Side-chain replacements in a nanobody against Lactobacillales glutaredoxin

Target, glutaredoxin from Lactobacillales: MNEKTLYFSSLCPDTVPFKAAMERLGVTAREVDITASMRNLKEFLRLRDNEAVFTPRKEQGMVGVPCLVYGGDYIFEVSDLEERFAN

Starting nanobody, numbered sequentially along the chain: QVQLVESGGGLVQAGGSLRLSCAASGITFSNYLMAWYRQDPGKQRALVARIGRSGRTIYDDSVKGRFTISRDNAKNTVHLQMNSLKPEDTAVYYCNADSPVDLFEYWGQGTQVTVSS

The two are predicted to dock like this:
């Protein structure tokens, strides 16, 4: 079984609409605010620095949050949340 | 304890059919999106078909028109009817259960499908 984890920052403007979509869809996840502690940041960086899916965002100077992660799947966009969890 | 148990795999000649079944226990089945994934050696699992809580279905392009996913909420089962099988359909097929409200998703142990030419 794979736990759902949301990596986000309270300082990132994309967090609000992403979390609003998760709430509307009833999506539950372990929440990791990468700007709340060095431990949280390091957890995210281990992922960001080792997964190829992050490469486009790194090349554009982007942090790569919000990001819902589980089972090897990475969801960055509200439209992808809706596609995955729609009735 | 959640369990997903696949059955129905096996060896079949090209052009033939198989019906995969997945029996679920330990969840409120009607609240879960159910799916079949396949895994080729050395590759990540790939979605074959998904059926939502309301019965909406999504298929990988390579199986559209040949495979049909269905669910029976009274029996807590999901099925994959695999018609017009091709050697390229050879893989281990996994049952998956996912829900937005569940912190976890669940997987079966897989069933081998082998299509001989």
């Amino acid at each position: 079984m794979n736990e759902k984890t949301l990596y986000f920052s309270s300082l990132c403007p994309d967090t609000v609409p992403f979390k609003a979509a998760m709430e509307r869809l009833g999506v539950t996840a372990r929440e990791v605010d990468i700007t709340a502690s060095m431990r949280n940041l390091k957890e995210f960086l281990r992922l960001r620095d080792n997964e190829a899916v992050f490469t486009p965002r790194k090349e554009q100077g982007m942090v790569g949050v919000p990001c819902l992660v589980y089972g090897g799947d990475y969801i960055f966009e509200v439209s992808d949340l809706e596609e995955r969890f729609a009735n | 304890q959640v369990q997903l148990v696949e059955s129905g795999g096996g060896l079949v000649q090209a052009g033939g059919s198989l019906r995969l079944s997945c029996a679920a226990s330990g969840i409120t089945f009607s609240n879960y999106l159910m799916a079949w994934y396949r895994q080729d050696p050395g590759k990540q699992r790939a979605l074959v078909a998904r059926i939502g809580r309301s019965g909406r279905t999504i298929y990988d392009d390579s199986v559209k028109g040949r495979f049909t996913i269905s669910r029976d909420n009274a029996k807590n089962t999901v099925h994959l009817q695999m018609n017009s099988l091709k050697p390229e359909d050879t893989a281990v097929y996994y049952c998956n259960a996912d829900s937005p409200v569940d912190l976890f998703e669940y997987w079966g142990q897989g069933t081998q499908v082998t299509v001989s030419s």

All structures and binding outcomes here are computed, and none has been measured.

1. S99D replaces Ser99 in the nanobody's CDR3, whose backbone hydrogen-bonds to target Lys4. Predicted binding for this mutant seems weaker than for the starting sequence, which remains the working design. The model cannot place the mutant with confidence, so the cause is uncertain. Since the original contact uses the main chain, an added carboxylate may disturb the loop shape that presents it.

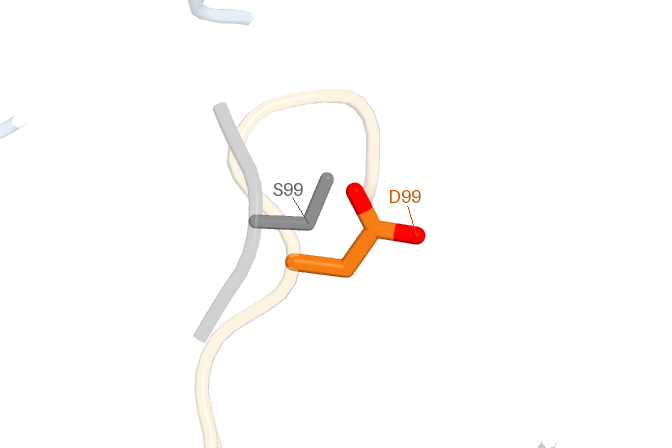
S99D, with the old side chain in gray and the new in orange; target residues, blue in the close-ups, are too distant to appear here. The close-ups each come from a single predicted structure, whose polar contacts are dashed; some don't hold up in repeat predictions, and the text doesn't count them.

2. I58V shortens Ile58 in CDR2, which has no consistent contact with the target. The model suggests that the replacement enhances binding, and it enters the working design. Val58 grazes target Glu83, and nanobody Leu33 gains packing against target Phe85. Removing one carbon may let this face of the nanobody settle more closely against the target's C-terminal helix.

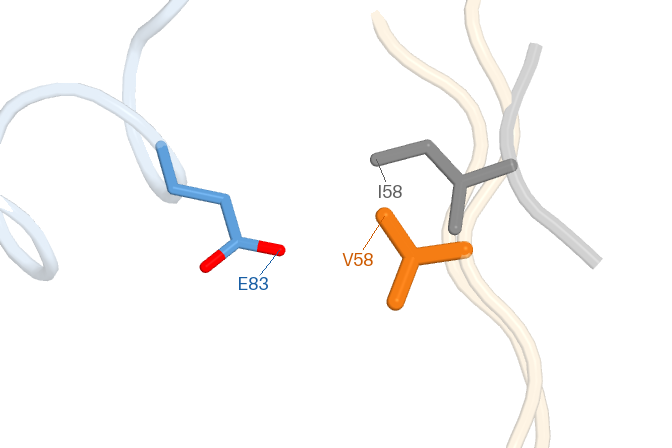
I58V beside target Glu83.

3. V101S replaces Val101 in CDR3, which only brushes Gly26 and Thr28 in a target loop. Relative to the working design, the predicted interaction is stronger, and Ser101 is retained. It makes the same faint contacts, while nanobody framework residue Tyr37 loses its packing against target Asp73. The contacts do not explain the gain, although a smaller, unbranched side chain may suit this part of CDR3.

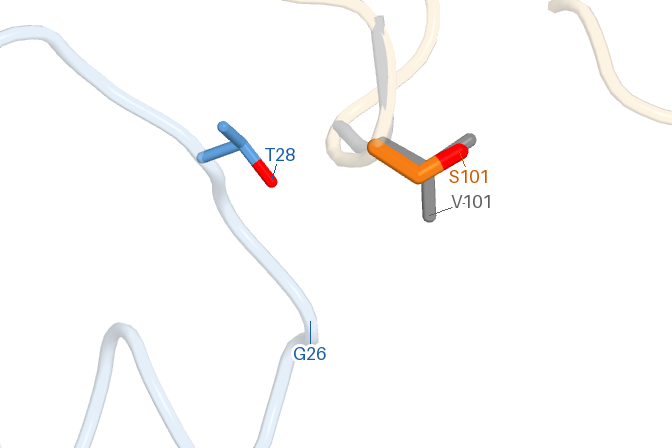
V101S with target Gly26 and Thr28.

4. L103I alters Leu103 in CDR3, which rests against target Glu3, Thr28 and Ala29 and shares a main-chain hydrogen bond with target Lys4. The predicted change in binding is a decrease, so leucine stays. Ile103 keeps the hydrogen bond but trades Thr28 for target Arg30, and neighboring nanobody Phe104 loses its packing on target Asn2. The two side chains are isomers, which suggests that shape matters here beyond hydrophobicity.

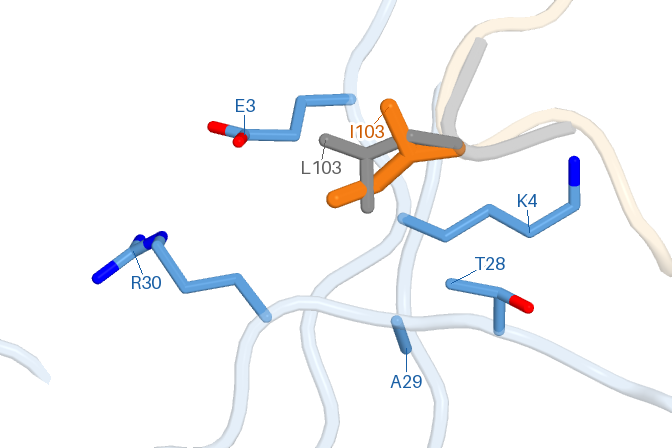
L103I among target Glu3, Lys4, Thr28, Ala29 and Arg30.

5. F104K replaces Phe104 in CDR3, whose ring lies against the target's first three residues, Met1, Asn2 and Glu3. Computed binding seems much weaker than for the working design, and the mutant is dropped. No reliable complex emerges. Lysine could in principle pair with Glu3, but a flexible, charged chain is probably a poor substitute for a flat ring fitted to this segment.

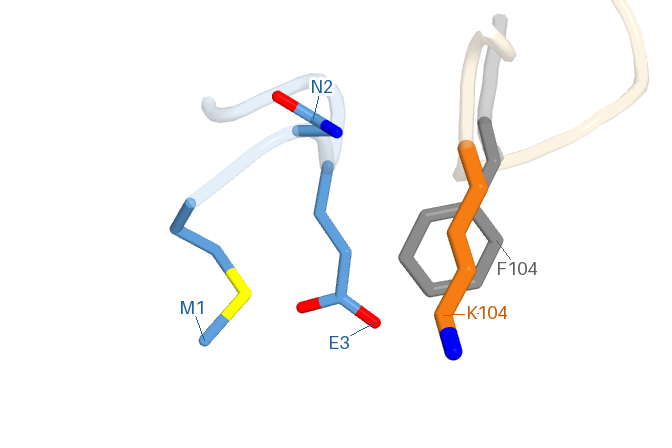
F104K with target Met1, Asn2 and Glu3.

6. F104W puts a larger aromatic ring at the same position, where phenylalanine contacts target Met1, Asn2 and Glu3. According to the model, this likely diminishes binding, and Phe104 is kept. Trp104 still lies against Asn2 and Glu3 but no longer packs on Met1. Its smaller penalty compared with lysine suggests that an aromatic surface helps, with phenylalanine the better fit.

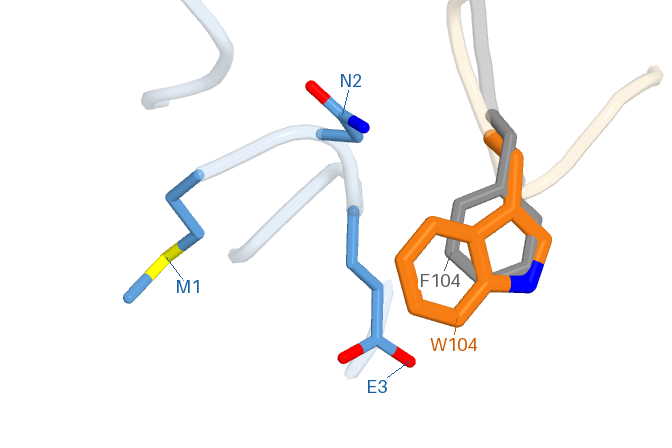
F104W with target Met1, Asn2 and Glu3.

7. Y106S removes the ring of Tyr106, at the end of CDR3, which leans on target Met1. Compared with the working design, the modelled interaction is far weaker, so tyrosine stays. The mutant has no dependable docking geometry. Serine offers a hydroxyl but little of the surface with which an aromatic ring can cradle a methionine side chain.

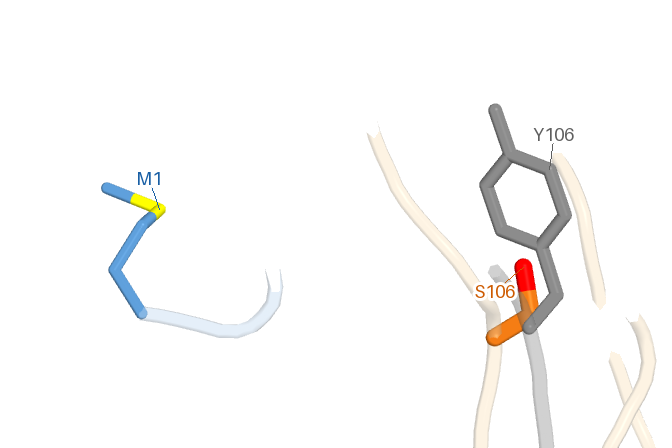
Y106S beside target Met1.

8. Y106E exchanges the same tyrosine, the partner of target Met1, for glutamate. The expected effect on binding is a large decrease, and the replacement is discarded. Again the model settles on no convincing arrangement. Glutamate reaches farther than serine, but its charged tip is presumably ill suited to the nonpolar side chain of Met1.

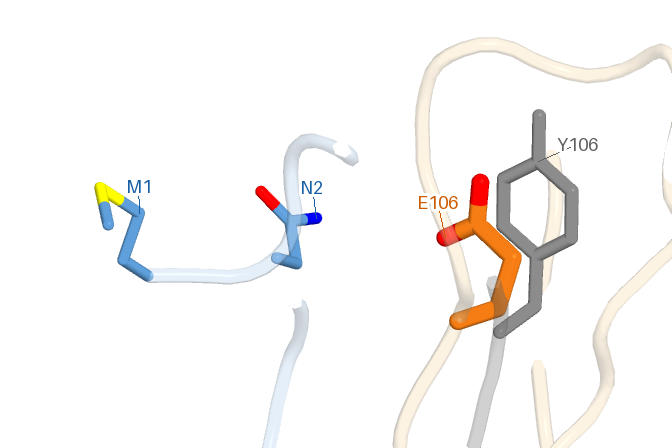
Y106E with target Met1 and Asn2.

9. Y106T substitutes threonine for the ring that meets target Met1. Predicted binding appears far below that of the working design, which is unchanged. The placement of this mutant is also uncertain. All three nonaromatic substitutes fare poorly, suggesting that Tyr106 matters more than its lone target partner implies, perhaps by also supporting the base of CDR3.

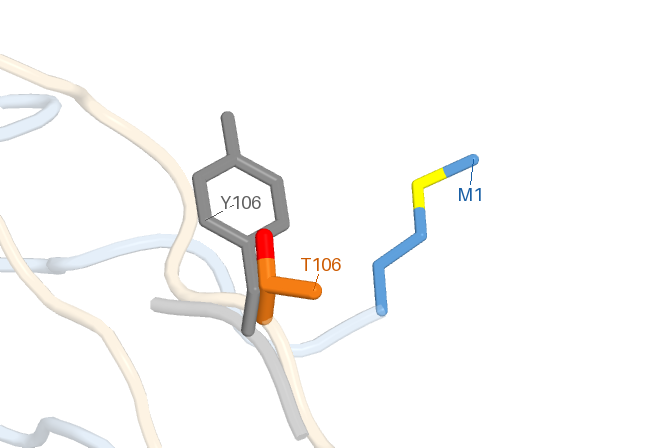
Y106T beside target Met1.

10. D98F replaces Asp98 in CDR3, which forms salt bridges with target Lys4 and Arg84 and both hydrogen-bonds to and packs against Tyr70 on a target strand. The model indicates that this greatly diminishes binding, and Asp98 is retained. It yields no trustworthy complex. Phenylalanine can make neither the salt bridges nor the hydrogen bond, and probably crowds a site flanked by two positive charges.

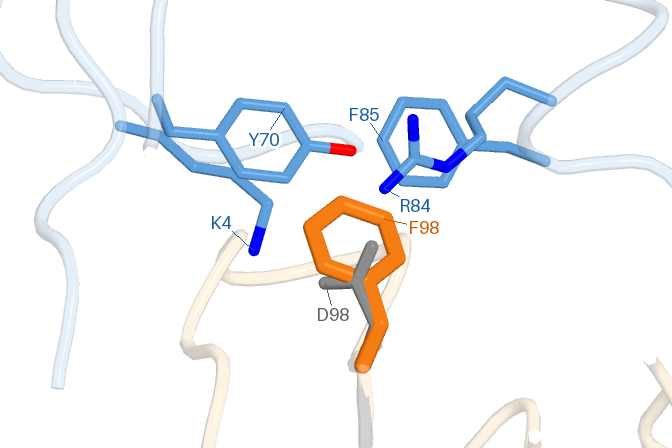
D98F, laid onto the earlier design's pose, with target Lys4, Tyr70, Arg84 and Phe85.

11. P100T replaces Pro100 in CDR3, which nestles against target Val27 and Phe85 and shares a main-chain hydrogen bond with target Thr28. The predicted interaction becomes much weaker than that of the working design, so proline stays. The mutant cannot be confidently positioned. Proline both restricts the backbone and presents a compact nonpolar ring, and threonine likely gives up both advantages.

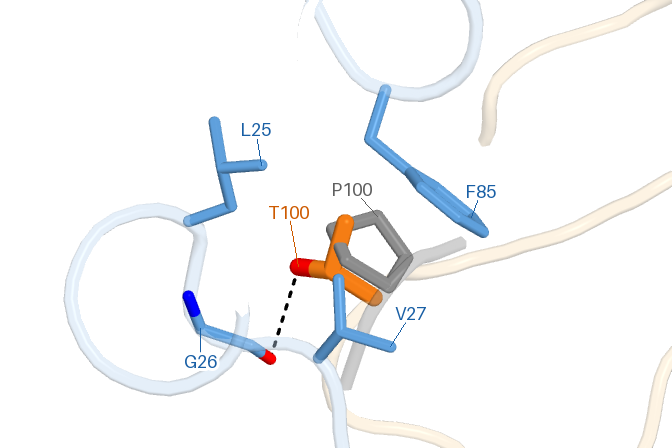
P100T with target Leu25, Gly26, Val27 and Phe85.

12. S101A removes the hydroxyl of Ser101, which lightly contacts target Gly26 and Thr28. The computed change in binding is an increase, and Ala101 joins the working design. The contacts remain just as faint and offer no direct explanation. The progression from valine through serine to alanine suggests that a minimal side chain suits this position and that the hydroxyl is unnecessary.

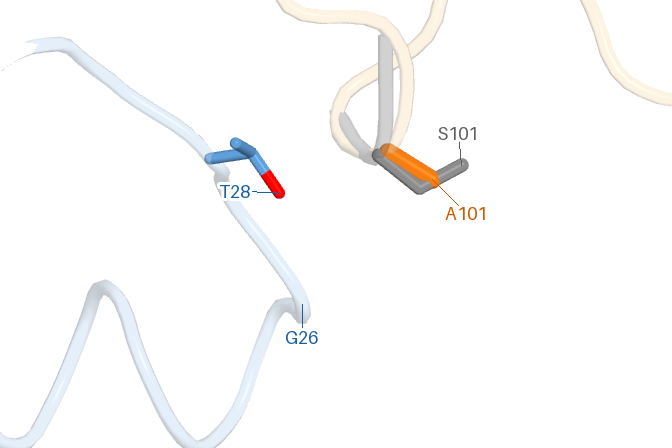
S101A with target Gly26 and Thr28.

13. R53Y replaces Arg53 in CDR2, which hydrogen-bonds to the backbone of target Phe85 and to the target's last residue, Asn87. Modelled binding seems weaker than for the working design, and arginine is kept. Tyr53 preserves the bond to Phe85 but merely packs against Asn87. Arginine, with several hydrogen-bond donors, is probably better able to engage both partners at this polar chain end.

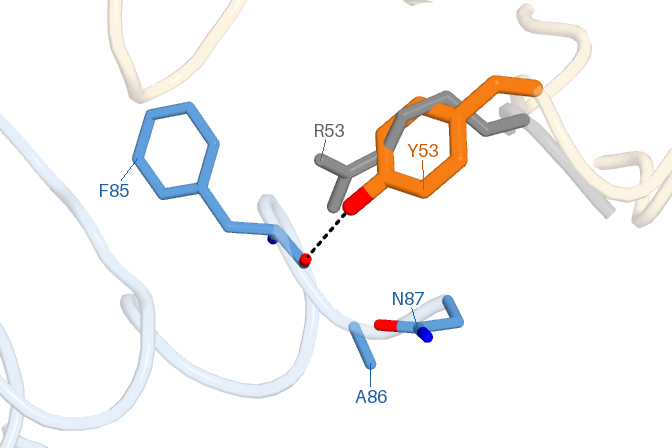
R53Y with target Phe85, Ala86 and Asn87.

14. D98N neutralizes Asp98 with little change in size, at the position that bridges target Lys4 and Arg84 and bonds to target Tyr70. The prediction is that this diminishes binding, so aspartate stays. Asn98 holds only a hydrogen bond to Lys4. Elsewhere, nanobody Arg50 gains a salt bridge with target Glu83, and the backbone of nanobody Ala101 gains hydrogen bonds to target Gly26 and Thr28, but these evidently do not compensate. Together with the larger loss for phenylalanine, this implies that both charge and small size matter.

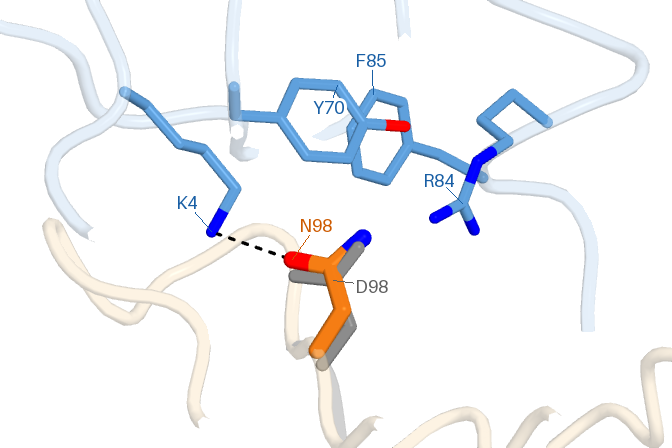
D98N with target Lys4, Tyr70, Arg84 and Phe85.

15. L103I is tested again, now with Ala101 in the nanobody; Leu103 still contacts target Glu3, Thr28 and Ala29 and bonds to the main chain of target Lys4. Relative to the working design, the predicted interaction is weaker, and leucine remains. Ile103 again keeps the backbone bond and exchanges Thr28 for target Arg30. This time nanobody Phe104 loses no contact, which points to the fit of residue 103 itself as the likelier cause.

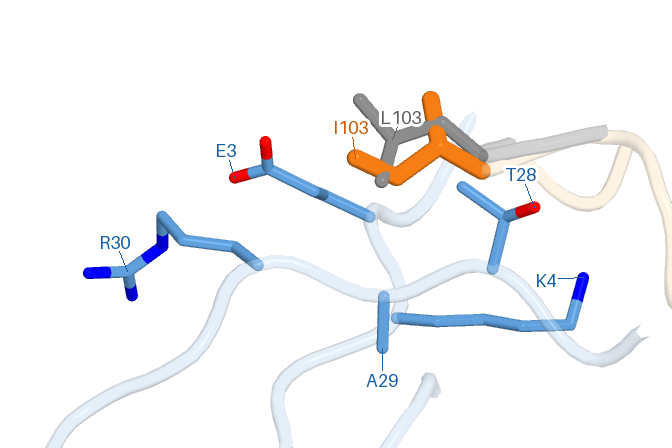
L103I in the Ala101 background, with target Glu3, Lys4, Thr28, Ala29 and Arg30.

16. L103P introduces proline in place of the leucine that spans target Glu3, Thr28 and Ala29 and pairs with the backbone of target Lys4. The expected change in binding is a decrease, and the mutant is set aside. Pro103 retains the backbone bond and the Thr28 contact but loses Glu3 and Ala29. Isoleucine and proline each cover only part of leucine's footprint, suggesting that its reach and branching fit this patch best.

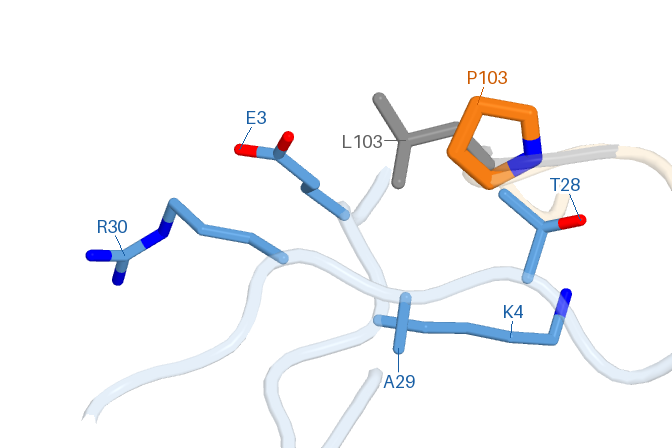
L103P among target Glu3, Lys4, Thr28, Ala29 and Arg30.

17. P100V places valine where Pro100 meets target Val27 and Phe85 and bonds to the main chain of target Thr28. Predicted binding seems much weaker than for the working design, which keeps its proline. No credible bound arrangement is found. Because nonpolar valine fares poorly just as threonine does, the shape or backbone constraint of proline probably matters beyond its hydrophobicity.

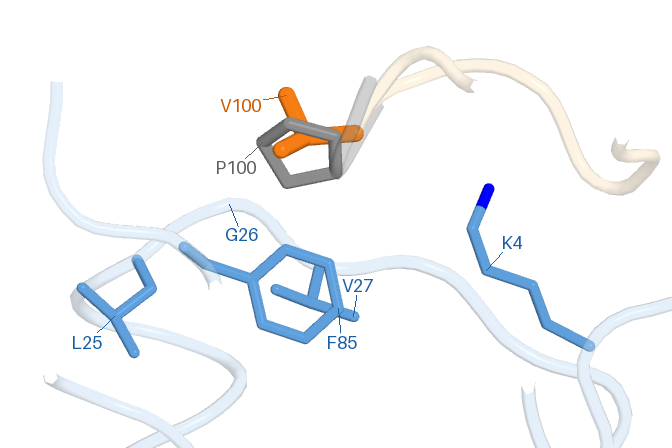
P100V with target Lys4, Leu25, Gly26, Val27 and Phe85.

18. V58H enlarges Val58 in CDR2, which makes glancing contact with target Glu83. By the model's account, this likely diminishes binding, and valine is retained. His58 forms no persistent contact with the target, despite the nearby carboxylate. Both isoleucine and histidine trail valine, consistent with a preference for a compact side chain, though so marginal a contact explains little.

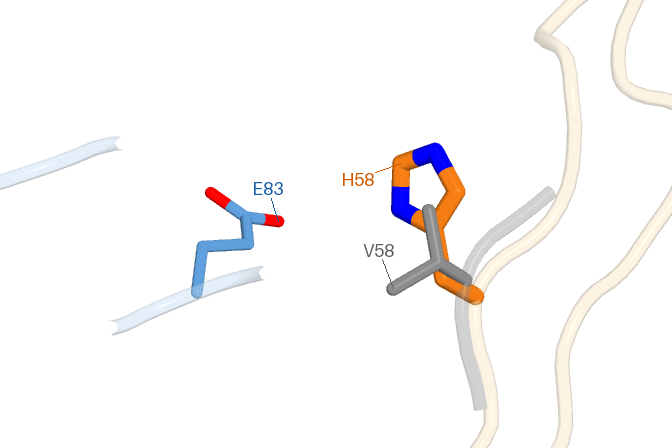
V58H beside target Glu83.

19. E105D shortens Glu105 in CDR3, which in the working design shares a main-chain hydrogen bond with target Asn2, packs against target Asn2 and Tyr70, and hydrogen-bonds to the backbone of target Gly71. The replacement makes the predicted interaction stronger and is adopted. Asp105 keeps the main-chain bond and the Tyr70 contact, gives up the Gly71 bond and the packing on Asn2, and adds a side-chain hydrogen bond to the Asn2 backbone. The shorter, less flexible acid may secure the target's N-terminal segment more firmly.

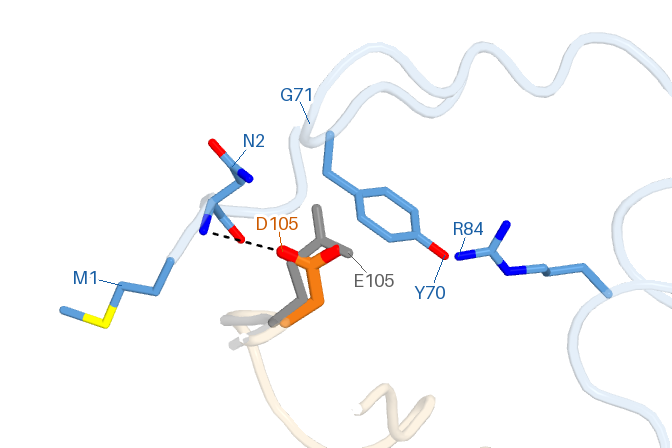
E105D with target Met1, Asn2, Tyr70, Gly71 and Arg84.

The best design overall carries I58V, V101A (by way of serine) and E105D. It is predicted to bind far better than the starting nanobody, with a confidently modelled interface.

Final nanobody: QVQLVESGGGLVQAGGSLRLSCAASGITFSNYLMAWYRQDPGKQRALVARIGRSGRTVYDDSVKGRFTISRDNAKNTVHLQMNSLKPEDTAVYYCNADSPADLFDYWGQGTQVTVSS

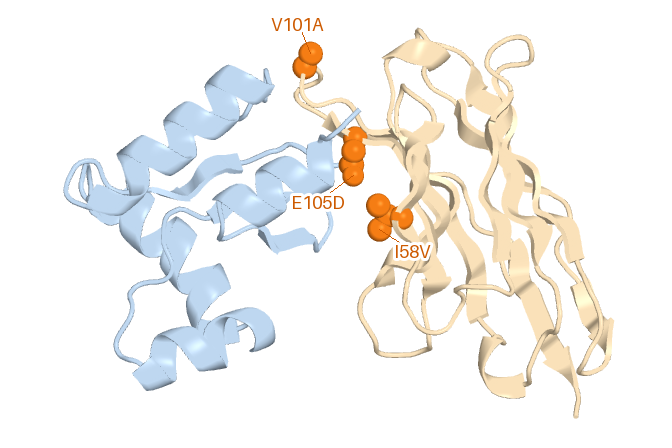
The final complex, with the target in pale blue, the nanobody in pale orange and the side chains that differ from the start as orange spheres.

The predictions favor a binder whose CDR3 runs along the target's N-terminal segment, making backbone hydrogen bonds to target Asn2 and Lys4. Nanobody position 98 needs a small acid between target Lys4, Tyr70 and Arg84, and position 100 a proline against target Val27 and Phe85. Leucine suits position 103, over target Glu3, Thr28 and Ala29, while nanobody Phe104 and Tyr106 supply aromatic surfaces around target Met1. In CDR2, Arg53 is preferred for hydrogen bonding at the target's C-terminal end, alongside the untested Ser54 and Arg56. The predicted gains come from shorter side chains: valine at 58, alanine at 101 and aspartate at 105. The models disfavor an acid at 99, neutral residues at 98, threonine or valine at 100, isoleucine or proline at 103, tyrosine at 53, extra bulk at 58 or 104, and polar or charged substitutes for the rings at 104 and 106.